Engineer: The target is an NYN domain-containing protein from Streptosporangiaceae.

Target sequence: MDVVAYVDGFNLYHGLKSKYGRAYLWLDVVELVRQLRRHDVVIKVRYFTAIVKGEPDAALRQETYLAALAAYRPEVEIISRPLQEENRAVQRLRFPMDVRL

Starting binder: MKVRILLIFPFLDGNGGWKLVVVDFEVPEELIDEVEEEFFRALEKLKELESFSKSGLERVDESFFSEFPYSEKEVDYEFLEKLLEKLKR

Predicted complex (target, then binder):
Amino acid sequence: MDVVAYVDGFNLYHGLKSKYGRAYLWLDVVELVRQLRRHDVVIKVRYFTAIVKGEPDAALRQETYLAALAAYRPEVEIISRPLQEENRAVQRLRFPMDVRL
Amino acid sequence: MKVRILLIFPFLDGNGGWKLVVVDFEVPEELIDEVEEEFFRALEKLKELESFSKSGLERVDESFFSEFPYSEKEVDYEFLEKLLEKLKR
């Protein structure tokens, strides 16, 4: 059966970076989905990330990773959407990895 | 024609780590664009509620997904670590 995956890529990338450091920033999300559905065919991985400003070196590293991932895996579609428009983003949005369970 | 959908959400666990939650269901292929919009809305709901205590399904609009059988699975972060080590360059 064909598989389409939708990934919270912003929180995945920053969660891996925060827990494991930069050595683990090269996650192949297509292989992750393949390991989750071993007998199916992965046709698309839609990777959702957010536009981040104010940290240009970190943003460049993330963009480099995403460009490499998309170039290596034709199944990957990078979707970068603002969670709110710039004017609405005057209210600071929290990084979701800071909440409790 | 049906396709298999995986929604993949990282959450902070209560031990200072994080986990990956996978929501798994089938939809007709003509609904794929609607799934994308519901996933985006789920990401927005998470920021509004400032909470990771909810399951991945509570972050998506349940009225949209109530018509489809689904399952929810946590991916053990030890499994994720082993996968990352295999892929490390």

Analyst: All structures and binding effects here are computed predictions, not measurements.

Engineer: Is binding worse or better with the binder mutations L to Q at position 46, S to T at 51, L to Y at 84 and E to Q at 85?

Analyst: Neither; predicted binding is about unchanged. The binder shifts, and position 84 in helix 3 keeps target Y24 but loses L16 and L27. The other positions make little contact either way.

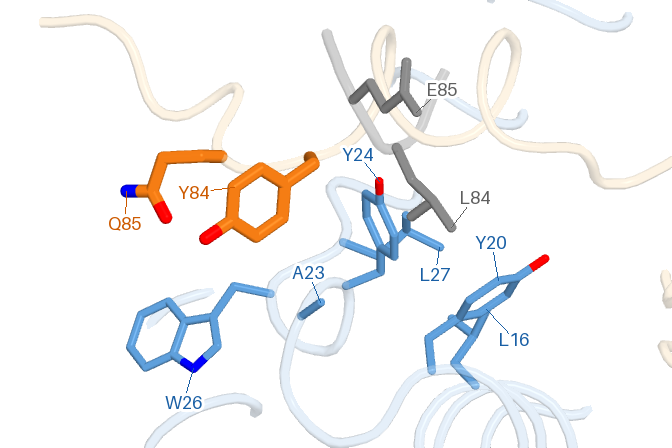
L to Y at 84 and E to Q at 85 near target L16, Y24 and L27, with old side chains gray, new ones orange and target residues blue. Here and below, any dashes link polar atoms that lie close in one sampled model; the description keeps to bonds found in a majority of the models.

Engineer: Would P to V at position 10, E to I at 36, S to V at 51 and F to Y at 52 improve the starting design?

Analyst: Probably not; it looks unchanged. In helix 1, I36 keeps target Y6 but loses F48 and the salt bridge to R46. In strand 1, V10 loses target D8 but gains a backbone hydrogen bond to N11, which may compensate.

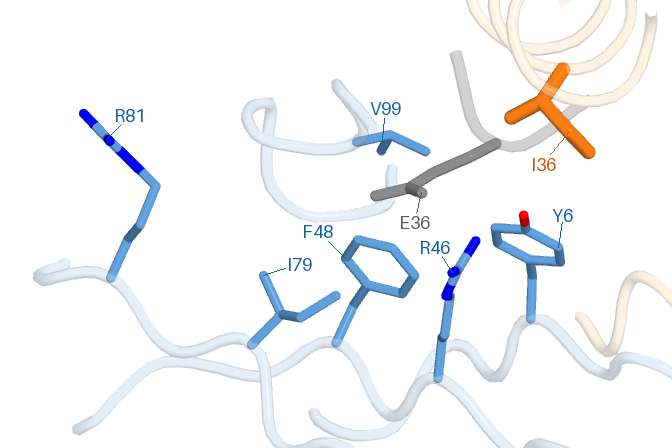
E to I at 36 near target Y6, R46 and F48.

Engineer: In which direction do R to H at position 4, E to S at 37, E to Q at 44 and L to A at 46 push binding?

Analyst: Nowhere; the prediction stays put. Binder H4 avoids the like-charge encounter with target R37 and keeps the backbone bonds to D2 and V4, so that repulsion seems minor. The other sites contribute little contact.

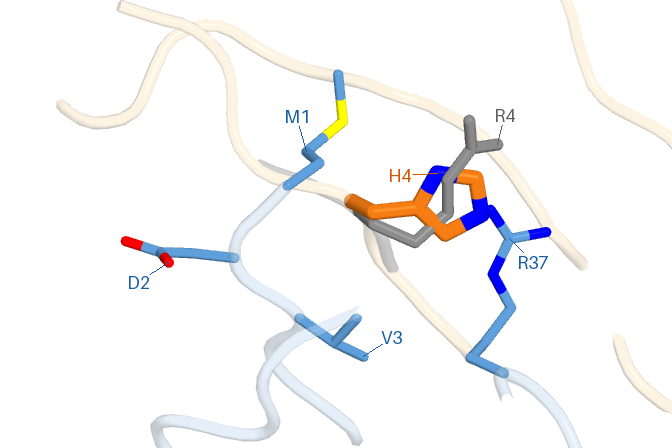
R to H at 4 near target M1, V3 and R37.

Engineer: Are L to N at position 7, I to A at 8 and L to I at 20 expected to enhance or reduce affinity?

Analyst: They are expected to reduce it sharply, and no reliable complex emerges. Originally, binder L7, I8 and L20 rest against target Y6, V7 and L32, respectively. Stripping hydrophobic surface from strand 1 may undermine its pairing with the target's strand.

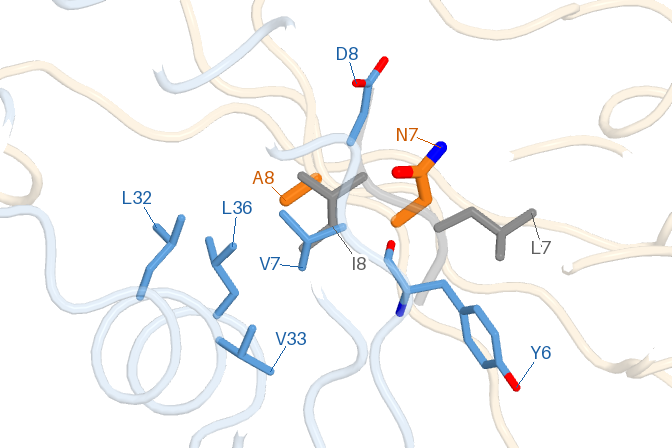
I to A at 8 and L to N at 7 near target Y6, V7 and D8.

Engineer: Would L to E at position 6, I to K at 8, E to L at 85 and L to N at 87 leave it binding any differently?

Analyst: Yes, far more weakly in the prediction, with no dependable placement. Binder L6 and I8 normally face a largely hydrophobic patch including target V3, A5, V7 and L36. Burying charges there is probably costly, though replacing binder L87, which touches target L27, could also matter.

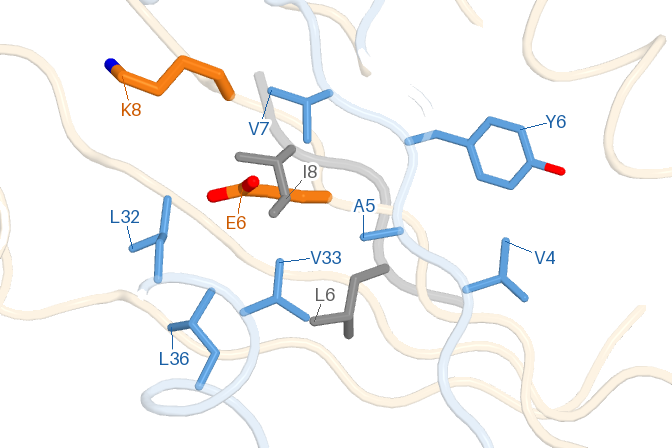
L to E at 6 and I to K at 8, overlaid on the earlier pose, near target A5, V7 and L36.

Engineer: Is binding worse or better with L to A at position 12, E to S at 26 and F to M at 40?

Analyst: Neither, by prediction. Binder M40 loses target R81 but still covers F48, so a flexible hydrophobic side chain seems adequate. S26 only grazes target M1, and position 12 makes no lasting contact.

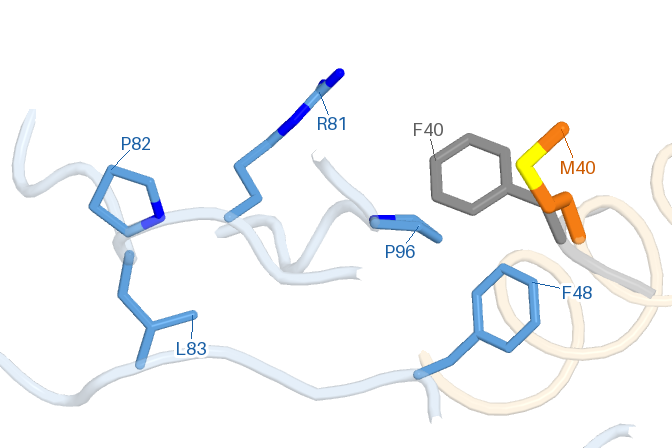
F to M at 40 near target F48 and R81.

Engineer: Would F to K at position 9, E to W at 50 and L to F at 84 make the binder better?

Analyst: Probably not; it looks much worse. Binder K9 gains a salt bridge to target D8, but the pose moves, F84 leaves the target, and helix 1 loses contacts with target V7 and F48. Tyrosine at 84 was tolerated, so bulk alone is an unlikely explanation.

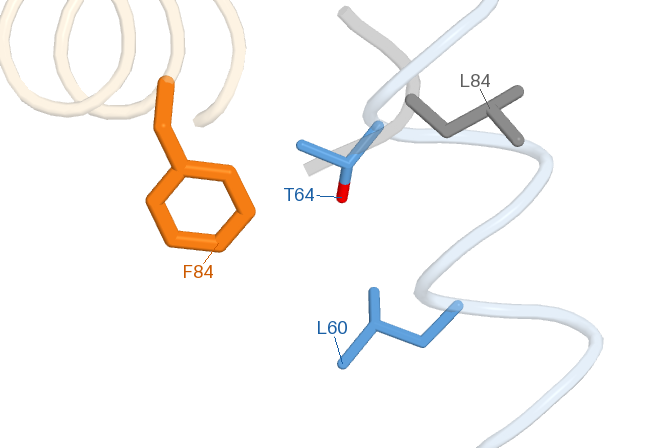
L to F at 84, with the old binder overlaid on the new pose, near target L60 and T64.

Engineer: Which way do L to K at position 12, G to S at 14, S to N at 51 and F to Y at 52 push binding?

Analyst: Nowhere much, as modelled. Binder Y52, in a loop, reaches target F95, while K12 and N51 merely brush M97 and D98. Meanwhile, binder W18 loses target L16.

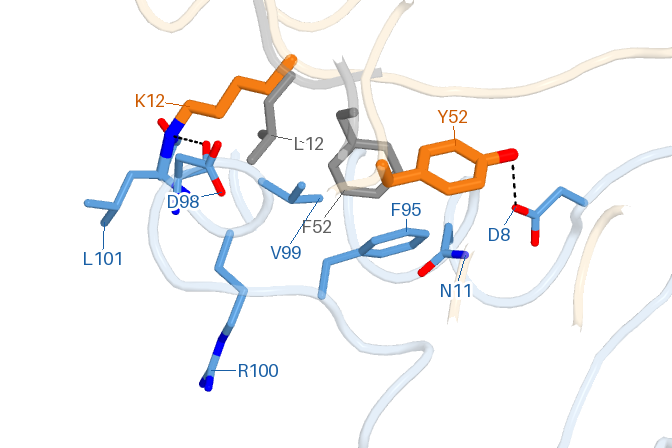
F to Y at 52 and L to K at 12 near target N11 and F95.

Engineer: Should R to H at position 4, L to F at 6, E to F at 50 and V to S at 75 enhance or reduce affinity?

Analyst: A large reduction is expected, with no trustworthy pose. Binder H4 was tolerated before, making F6 a suspect: its ring may not fit where leucine meets target V3, A5 and L36. The two loop mutations cannot be excluded.

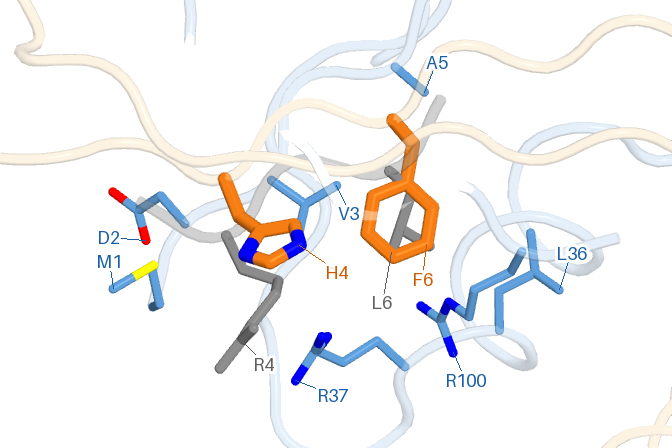
R to H at 4 and L to F at 6 near target V3, A5, L36 and R37.

Engineer: Would L to A at position 6, D to E at 13 and E to H at 36 change binding?

Analyst: No, essentially no change is predicted. Binder A6 keeps only target A5 for packing, but retains its backbone bonds to V4 and Y6, suggesting that pairing matters more than filling this space. H36 loses the salt bridge to target R46 and picks up I79.

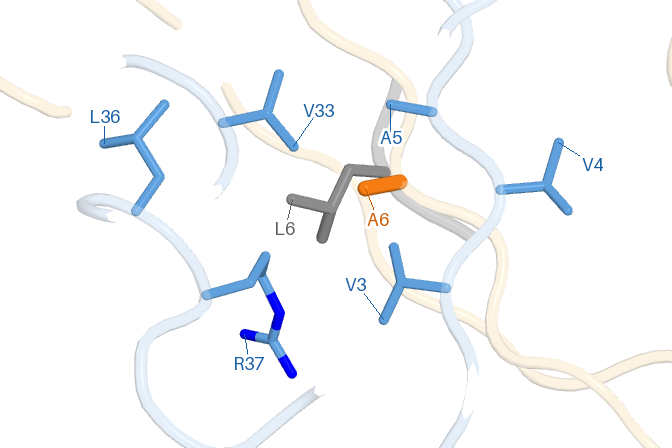
L to A at 6 near target V3, A5 and L36.

Engineer: Is binding worse or better with E to Q at position 37, L to F at 80 and L to F at 83?

Analyst: Neither; it is computed to be similar. Binder F80 reaches target L16, and F83 spreads from L32 onto L27, E31 and Q35. However, binder L84 loses target L27, so the rings may partly displace existing packing.

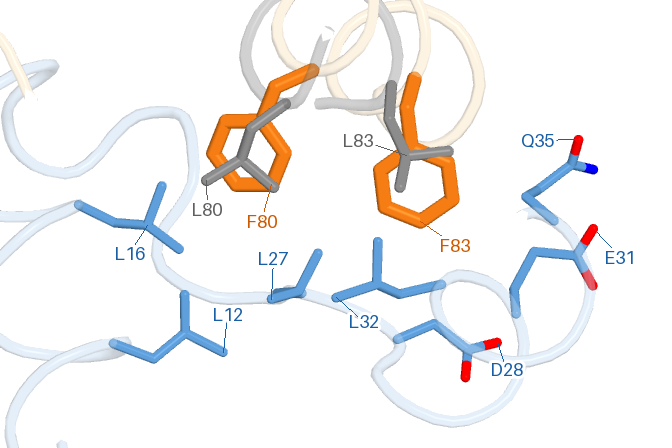
L to F at 83 and 80 near target L16, L27 and L32.

Engineer: Would L to F at position 12, L to F at 20 and K to L at 47 improve it?

Analyst: Probably not; it looks unchanged. In strand 2, F20 adds target L12 and L27 to L32. Binder F12 reaches target G15 and L47 reaches F10, but binder I32 loses its backbone bond to target Y6, perhaps offsetting this.

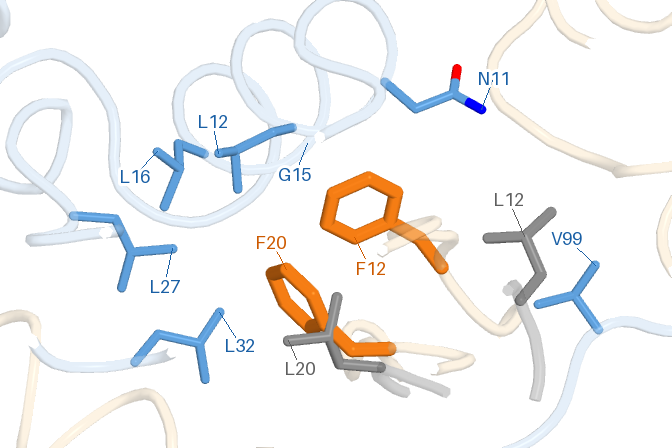
L to F at 12 and 20 near target L12, G15, L27 and L32.

Engineer: Where do I to M at position 8, F to M at 52 and L to Y at 83 push binding?

Analyst: It stays put in the prediction. Binder M8 preserves strand pairing and extends to target L32 and V33, so a longer hydrophobic chain seems to fit. Y83 gains a backbone bond to target D28, but the shifted binder loses contacts with target Y6 and K19.

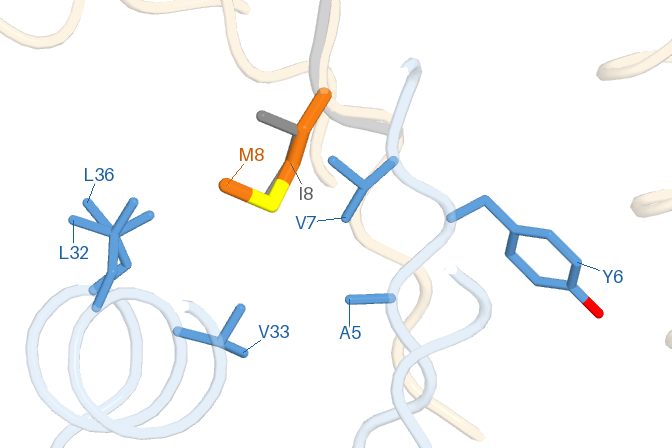
I to M at 8 near target V7, L32 and V33.

Engineer: Are R to K at position 4, E to I at 50, S to F at 53 and L to Y at 83 expected to enhance or reduce affinity?

Analyst: They are expected to reduce it. Binder K4 finds a salt bridge with target D40, but the pose changes and Y83 moves from target L32 to A71. Binder L6, V35 and F39 lose packing on target L36, Y6 and V7, respectively, which may outweigh the bridge.

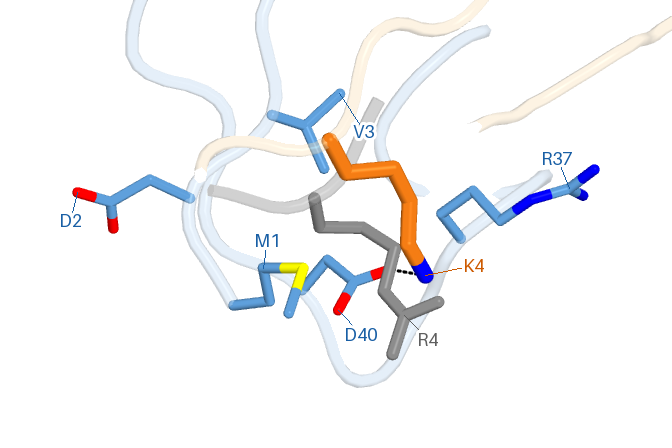
R to K at 4 near target R37 and D40.

Engineer: Would E to G at position 50, L to V at 83 and L to Y at 84 leave it binding any differently?

Analyst: Yes, more strongly by prediction; this becomes the best design so far. The binder resettles, with V83 adding target L27, E31 and a backbone bond to D28. Y84 trades target L16 and L27 for W26, keeping Y24, while G50 makes no steady contact. Y84 brought no gain in the first mutant, so it may need the smaller neighbor or the loop change.

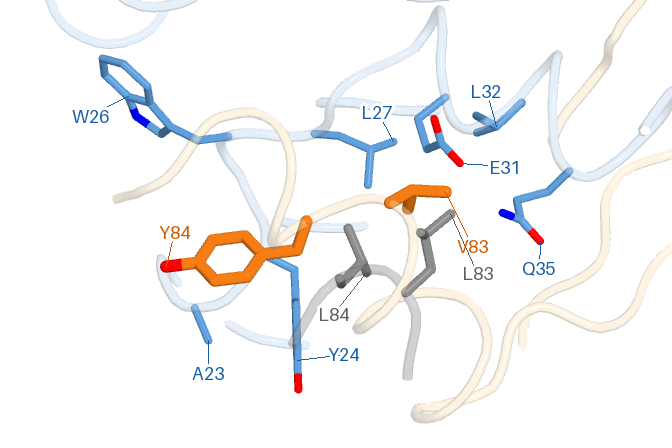
L to V at 83 and L to Y at 84 near target Y24, W26, L27 and L32.

Engineer: On that new design, is binding worse or better with L to F at position 7, F to H at 39 and F to M at 79?

Analyst: Worse, as predicted, so these are dropped. Binder H39 keeps target Y6 and F48 but loses V7 and D8, perhaps because a smaller, polar ring suits that surface poorly. F7 also loses target F95, and M79 loses Q35.

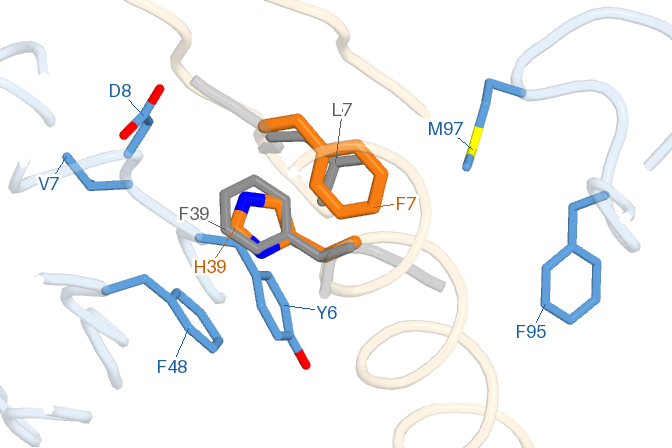
F to H at 39 and L to F at 7 near target Y6, V7, F48 and F95.

Engineer: Would I to V at position 5, F to Y at 68 and Y to E at 77 improve the best design so far?

Analyst: Probably not; it looks unchanged and is not kept. Binder Y68 adds target L93 to F95, V5 loses target V4, and E77 still touches target Y20 and Y24.

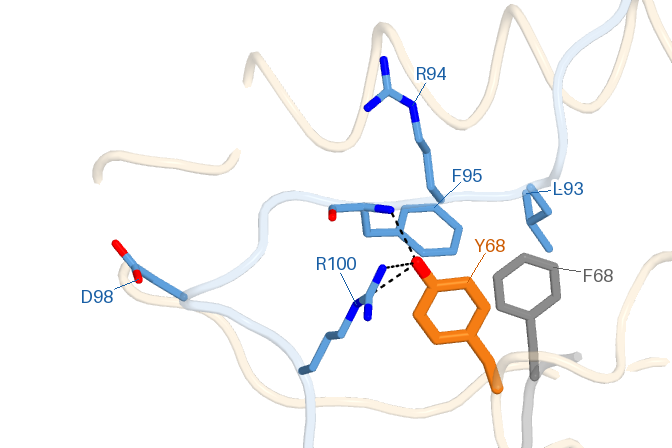
F to Y at 68 near target L93 and F95.

Engineer: In which direction do I to L at position 32, V to I at 35, S to F at 51 and L to Q at 87 push binding?

Analyst: Upward, in the prediction, and all are kept. Binder Q87 gives up some packing but hydrogen-bonds to the target backbone at W26 and D28, which leucine's side chain cannot do. I35 adds target F95 to Y6, and L32 adds a backbone bond to target R46. F51 only skims target N11. No mutation can be credited alone.

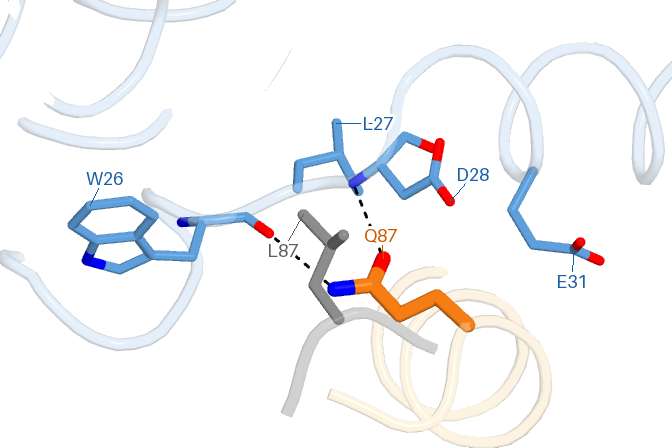
L to Q at 87, with the old binder overlaid on the new pose, near target W26 and D28.

Engineer: Which design is best overall?

Analyst: That last mutant, which also carries G50, V83 and Y84, is predicted to bind better than the start.

Final sequence: MKVRILLIFPFLDGNGGWKLVVVDFEVPEELLDEIEEEFFRALEKLKELGFFSKSGLERVDESFFSEFPYSEKEVDYEFLEKVYEKQKR

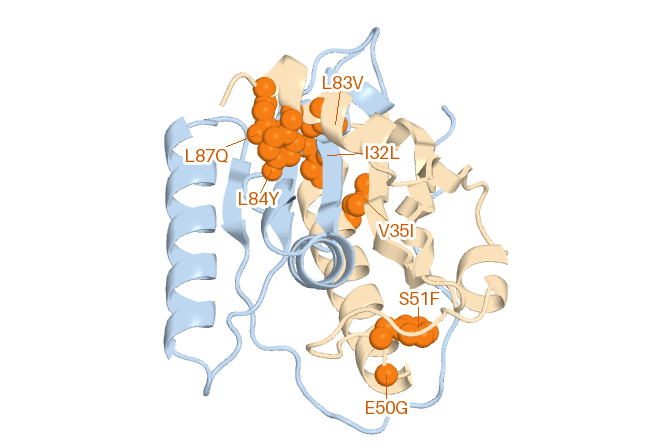
The final complex, with the target pale blue, the binder pale orange and mutated side chains as orange spheres.

Engineer: What does this target want from a binder?

Analyst: The predictions favor a strand whose backbone, at binder positions 4, 6 and 8, pairs with target D2 through D8. They favor leucine or alanine at 6, leucine at 7, and isoleucine or methionine at 8. In helix 1, they favor hydrophobic side chains at 35, 39 and 40 against target Y6 and F48, particularly phenylalanine at 39. In helix 3, they favor compact V83, aromatic Y84 and polar Q87 together against target Y24 through L32.

Mutants with charge at binder 6 and 8, a ring at 6, or polar 7 with small 8 fare badly in the predictions, though always alongside other mutations. So do those with large hydrophobic residues at 50, for reasons the contacts do not reveal. Extra salt bridges or bigger rings offer no dependable predicted gain, especially when existing packing is lost.